Mutations in a minibinder against an N-acetyltransferase domain-containing protein

The target is an N-acetyltransferase domain-containing protein from Geobacteraceae.

Target sequence: MSSAGINNWHILRELGPSNSLKLLGSRVFSLDHYFVLRKNLMEPEPETPAVGAKLALEPIAPSDIEKILESLASLTPAEKRDVLGYLHFYESGFKNCYVMRRDGQVAYMQTLIYPEQNDLIERKYRSKFYPLKESQVMVENVFTFVPFRGLGCLQQGTRKLLGLARSQGYRSAVCYIRKDRIVSLNEFIKMGFKITRMMPEYKVLGRVWRDL

Starting binder sequence: SEKEEKQKWLKELLKLYKKLKKKGKKLEKKIIKVLYKMADIRFADDDDDDDDEKKKKKKQLAKLTKKSKKLMAQWEDTLKQIFVARFLYAALS

The predicted pose of the binder on its target:
């Protein structure tokens, strides 16, 4: 390592800082990003479209977890990975998960995160989420199960959780939407969320860094 | 001396880093503006668009999509250089 370190400095010196950044930046890693969205809960709600069915949004129960696990067989590998990640998030201590039920099945799930959980965010999800401000909640881990798509569950569920958060005295909500989830991005913009930044995610040598 | 050359190199690196951070923020704002222009088109005129209006919207969205991809590529390149700058500063200092 010592000999390689000396050779690397000599190369960097000869290139200069500008060319070194361009060369190494172009060759070393992949970059992904998330949109960070924020909604002011004190503003009037946008008009919501009429929905065909209204479903109650209730705290998750152990029997819902069993039904979610049974539903995995009908999901694509990517969807299964997402839902298992959301259940892992729940098992990690983020217990404010809510569901909609229909026909004896879980139709929809979503998690509400409070600033009192900032210690847990910092311990287990520091590379994914910024800590919440005192008056701020986060909504995450949204999933509508395949048979129940097209019922407006996302709009209904998010509106209900934001209403709950507002009634509890919170003034804003945030969410993180990966760059490839354009449908979700558009739905959250329609609900009055605004893009506040694009948060990069760097993947180098099997590790993930963020510009936090 | 080598120590003095490294310090000069690192000072210039920090100047580039600050410039790249500003460039990244400017590109981010431009990208977000383009995304909102696209959202406005998608949500504005659903009811009575005829075939000509729908075709015009698709062409306009395609133009904005191309612009956003170009801006995102520039943003990504800038952020990769920012990351390398922080890595090199830590490694050489």

All structures and outcomes described here are computed predictions, and none is a measurement.

Round 1 tests I32->E + L79->M in the binder. I32, in the first helix, touches target I195; L79, in the second, lies against target P200 and Y202. The pair is predicted to be beneficial and becomes the incumbent. E32 still meets I195, and M79 keeps only a backbone hydrogen bond to Y202. Binder I31, L35 and A39 gain contacts with target F35, L185 and N186, respectively, so the first helix may sit better.

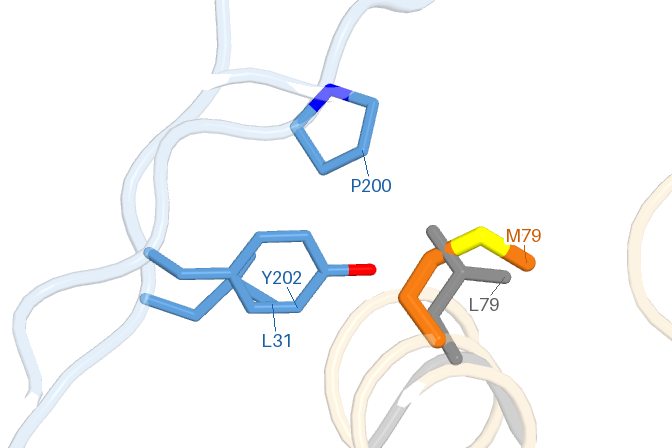
L79->M beside target L31, P200 and Y202, with the old side chain gray, the new one orange and target residues blue. These views use one predicted model apiece and draw its polar contacts as dashes; a bond that most other predictions lack is treated as absent in the text.

Round 2 introduces W75->Y + F87->A in the second helix. W75 covers target H33, M198 and P200, while F87 reaches target M1. The variant comes out behind in the prediction. Y75 loses P200 and A87 has no lasting contact, so both smaller side chains probably bury less nonpolar surface.

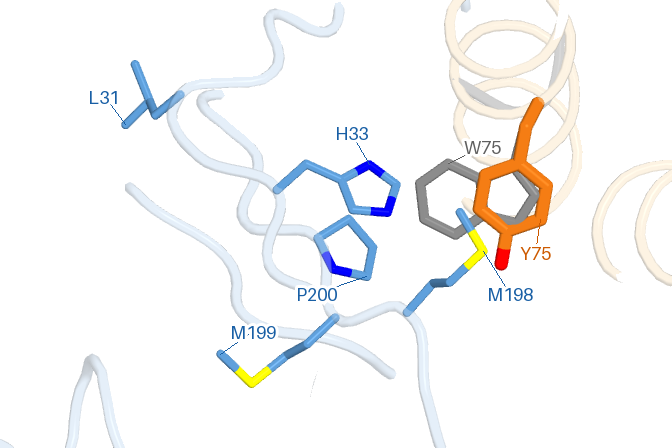
W75->Y with target H33, M198 and P200.

Round 3 combines Y36->W + V84->I + F87->R. Y36 touches target I189 and hydrogen-bonds to the target I195 backbone, V84 meets target L21 and L24, and F87 meets target M1. The set is expected to reduce affinity. I84 retains both leucines, but W36 lacks the hydrogen bond and the charged R87 only grazes target M1 and W209. Either loss could contribute.

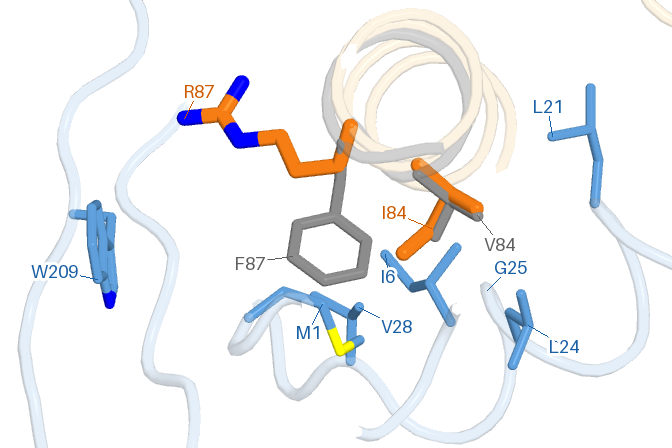
V84->I and F87->R near target M1, L21, L24 and W209.

Round 4 makes K15->S + D47->S + K69->Y, in the first helix, a loop and the second helix. None of the original residues contacts the target consistently. These mutations are expected to enhance affinity and join those of round 1 in the incumbent. Y69 rests against target D180 and I182, while neither serine engages. The ring's added packing is the likeliest explanation, although it is not tested alone.

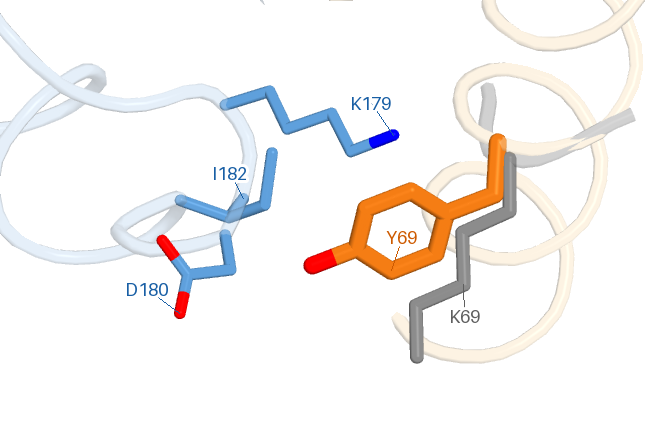
K69->Y beside target K179, D180 and I182.

Round 5 applies E28->D + R42->S to the first helix. E28 touches target M198; R42 lies along target V183 and hydrogen-bonds to target N186. The prediction puts this variant far behind. D28 keeps M198, but S42 makes only glancing contacts, and binder A39 and F43 also lose N186. Serine is probably too short to replace arginine's packing and hydrogen bond.

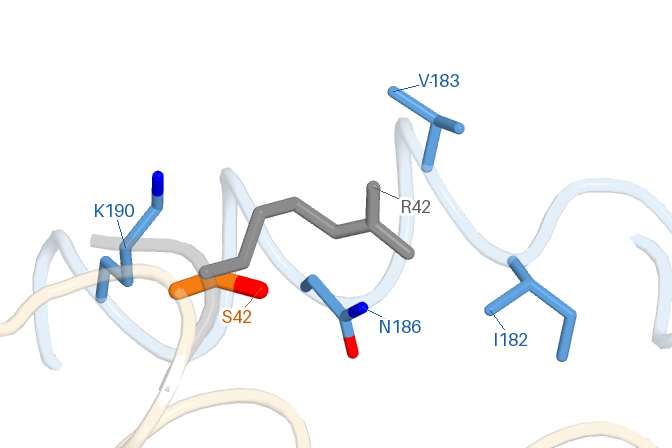
R42->S with target V183, N186 and K190.

Round 6 tries M72->L + L88->K + S93->A. In the second helix, M72 meets target H33 and F35, and L88 meets target L12 and L24; the terminal S93 has no regular partner. The combination is predicted to be deleterious. L72 hardly reaches the target, K88 and A93 do not engage, and the binder shifts, losing its N-terminal contacts with target W9 and R13. A charge facing two leucines is one plausible cause.

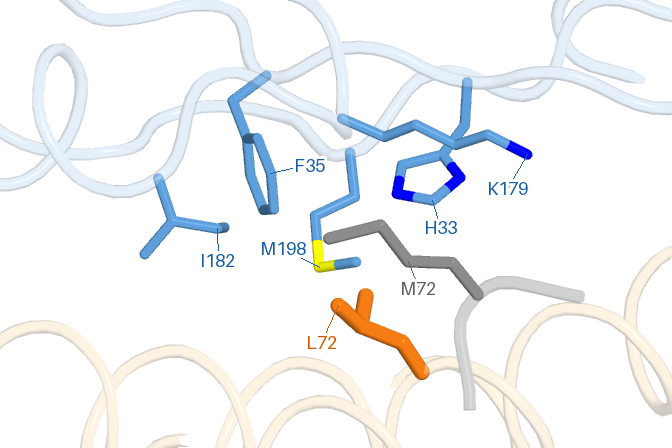
M72->L near target H33, F35 and M198.

Round 7 pairs Y69->N + M72->K, replacing the residues against target D180 and I182 and target H33 and F35, respectively. A large reduction in affinity is expected. N69 loses the tyrosine's contacts, whereas K72 retains methionine's and adds a hydrogen bond to the target K179 backbone. This supports a role for the ring at 69, though partly burying lysine may also be costly.

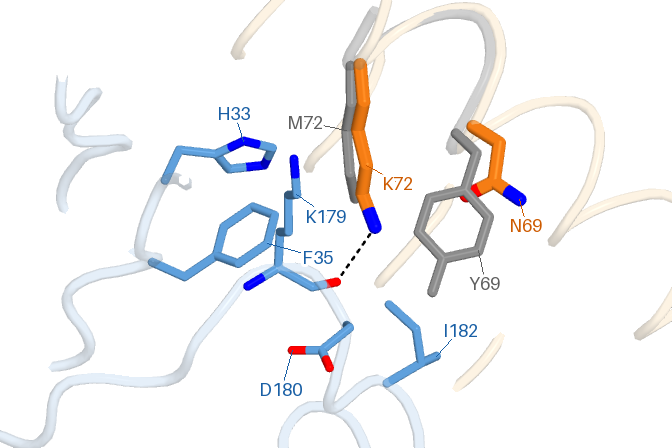
Y69->N and M72->K with target H33, F35, K179, D180 and I182.

Round 8 examines E32->Y + Y36->I + S68->A. E32 and Y36 both touch target I195, with Y36 also supplying its hydrogen bond and meeting target I189; S68 brushes target I182. The set is predicted to be neutral, and the incumbent stays. Y32 spreads across target F35, I195 and M198, while I36 loses the hydrogen bond and A68 disengages. Gains at 32 may offset losses at 36.

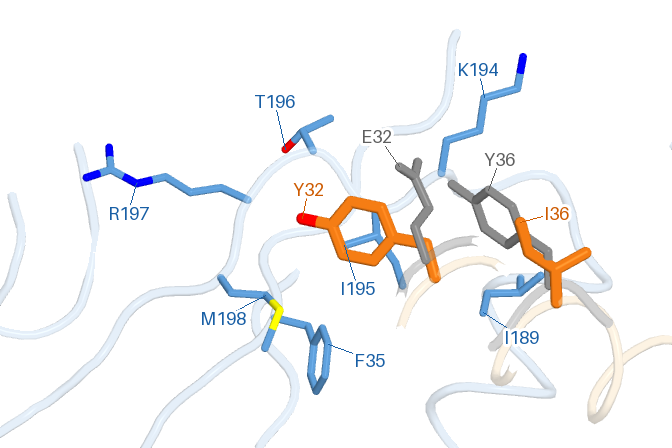
E32->Y and Y36->I near target F35, I189, I195 and M198.

Round 9 tests Y36->I + E76->D + R86->E. Y36 contacts target I189 and I195. In the second helix, E76 forms a salt bridge with target K179 and a hydrogen bond with target H33, and R86 pairs with target D211. The variant comes out far behind in the prediction. D76 hydrogen-bonds to target S30 and H33, but both salt bridges disappear and I36 scarcely reaches I189. Shortening one charged side chain and reversing another probably compound the loss at 36.

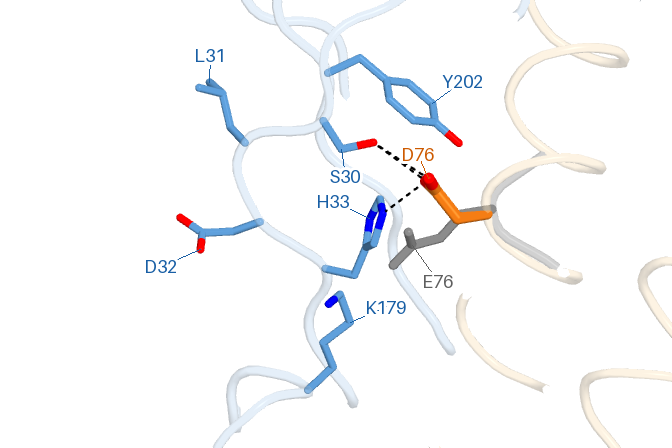
E76->D with target S30, H33 and K179.

Round 10 introduces W9->F + E32->I + R42->S. Binder W9 nestles among target W9, L12, G16, P17 and S20, hydrogen-bonding to the L12 backbone. E32 touches target I195, and R42 engages target V183 and N186. Affinity is expected to fall. I32 keeps I195, but S42 disengages, and F9, lacking the indole NH, loses the hydrogen bond as well as S20. Both ends of the first helix probably hold less well.

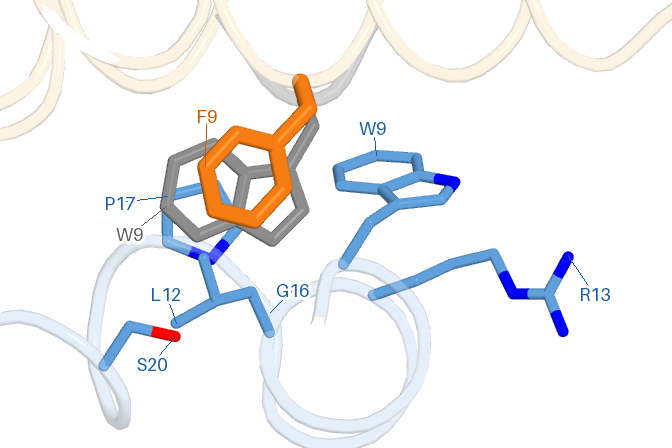
Binder W9->F among target W9, L12, G16, P17 and S20.

Round 11 makes R42->D + A85->V. R42 contacts target V183 and N186, and A85, in the second helix, faces target L21. The pair is predicted to be deleterious. D42 gains a salt bridge to target K190 but loses arginine's contacts and sits near target E187, which may repel it. V85 still meets L21 and may crowd binder L13, which loses that contact.

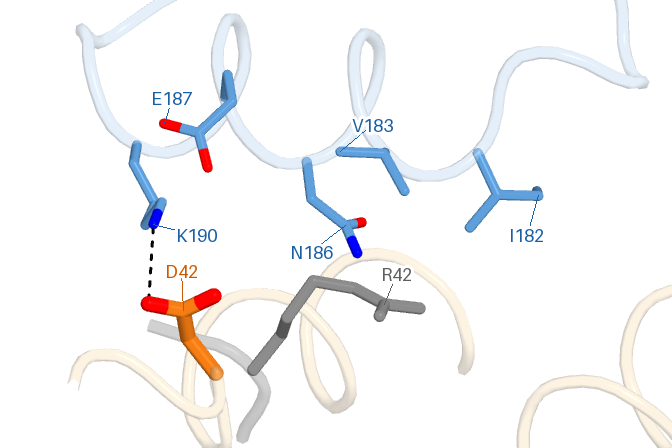
R42->D near target N186, E187 and K190.

Round 12 combines L35->K + Q81->R. L35, in the first helix, fits against target F35, L185 and I195; Q81, in the second, touches target L21 and K22. The mutations are predicted to be strongly deleterious. Both new side chains keep these neighbors, so their contacts alone do not explain the result. Burying K35 in a nonpolar patch is probably costly, and target K22 may repel R81.

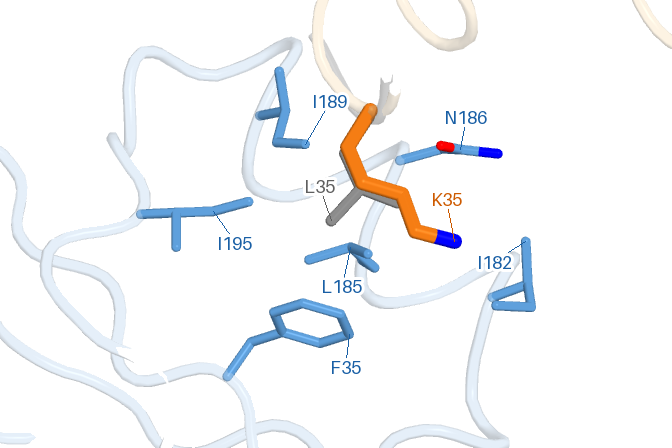
L35->K among target F35, L185 and I195.

Round 13 applies E32->Q + Y36->W + F83->W. E32 meets target I195, Y36 engages target I189 and I195, and F83, in the second helix, lies against target F29, Y202 and W209. The prediction places the variant behind the incumbent. Q32 keeps its contact, and W83 exchanges F29 for target V204. W36 again lacks the bond to I195, suggesting that tryptophan cannot stand in for the tyrosine hydroxyl.

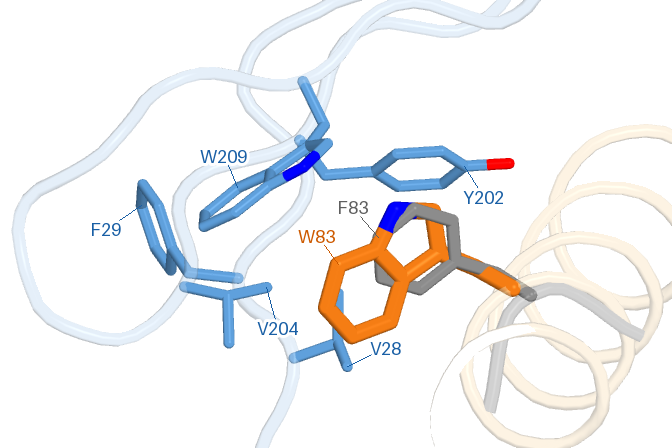
F83->W with target F29, Y202, V204 and W209.

Round 14 tries I31->V + F43->L + T65->V. In the first helix, I31 touches target F35 and M198, and F43 spans target N186, E187 and K190; T65, in the second, skims target I182. The set is expected to reduce affinity. The valines preserve their predecessors' contacts, but L43 retains only K190. A flat ring probably covers this part of the target helix better.

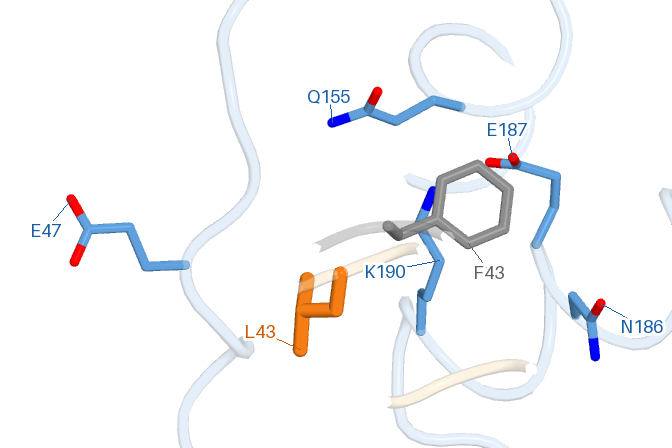
F43->L beside target N186, E187 and K190.

Round 15 examines E32->D + A39->L + M72->W. E32 meets target I195, A39 sits against target N186 and I189, and M72 touches target H33 and F35. The variant falls far behind in the prediction. W72 adds target K179 and M198, but D32 has only marginal contacts, L39 loses I189, and binder Y36 loses its hydrogen bond. The bulkier residues may push the first helix away.

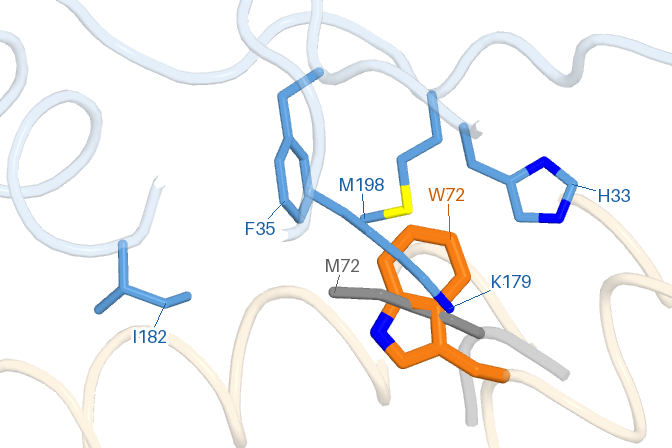
M72->W among target H33, F35, K179 and M198.

The best design is the round 4 incumbent, carrying K15->S + I32->E + D47->S + K69->Y + L79->M. It comes out far ahead of the start in the prediction, with a confidently modelled interface.

Final binder sequence: SEKEEKQKWLKELLSLYKKLKKKGKKLEKKIEKVLYKMADIRFADDSDDDDDEKKKKKKQLAKLTKKSYKLMAQWEDTMKQIFVARFLYAALS

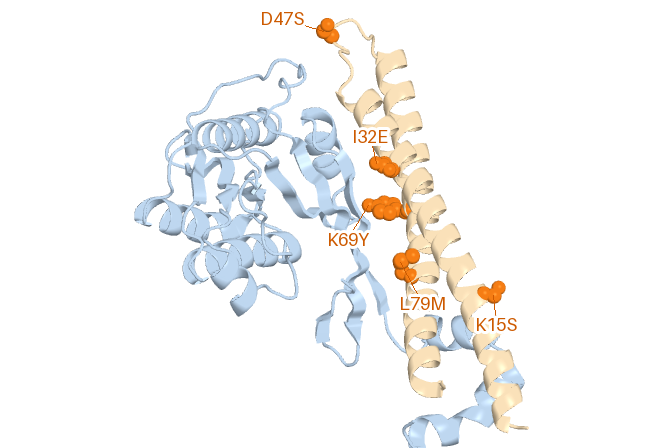
The final complex, with the target pale blue, the binder pale orange and side chains that differ from the start as orange spheres.

The predictions favor broad nonpolar packing from both binder helices, although mutations are always tested together and individual preferences are inferred. Aromatic residues suit binder position 9 near target L12 and P17, 43 along target N186 to K190, 69 against target I182, 75 over target P200, and 83 beside target Y202 and W209. Leucines at binder 35 and 88, methionine at 72 and small residues at 39 and 85 fit the intervening surfaces. Favored polar links join binder R42 to target N186, E76 to target K179, R86 to target D211, and Y36 to the target I195 backbone, though tyrosine at 32 may compensate for losing that bond. The predictions argue against lysine at binder 35, 72 or 88, smaller side chains at the aromatic positions, and shortening or reversing the charged residues that reach the target.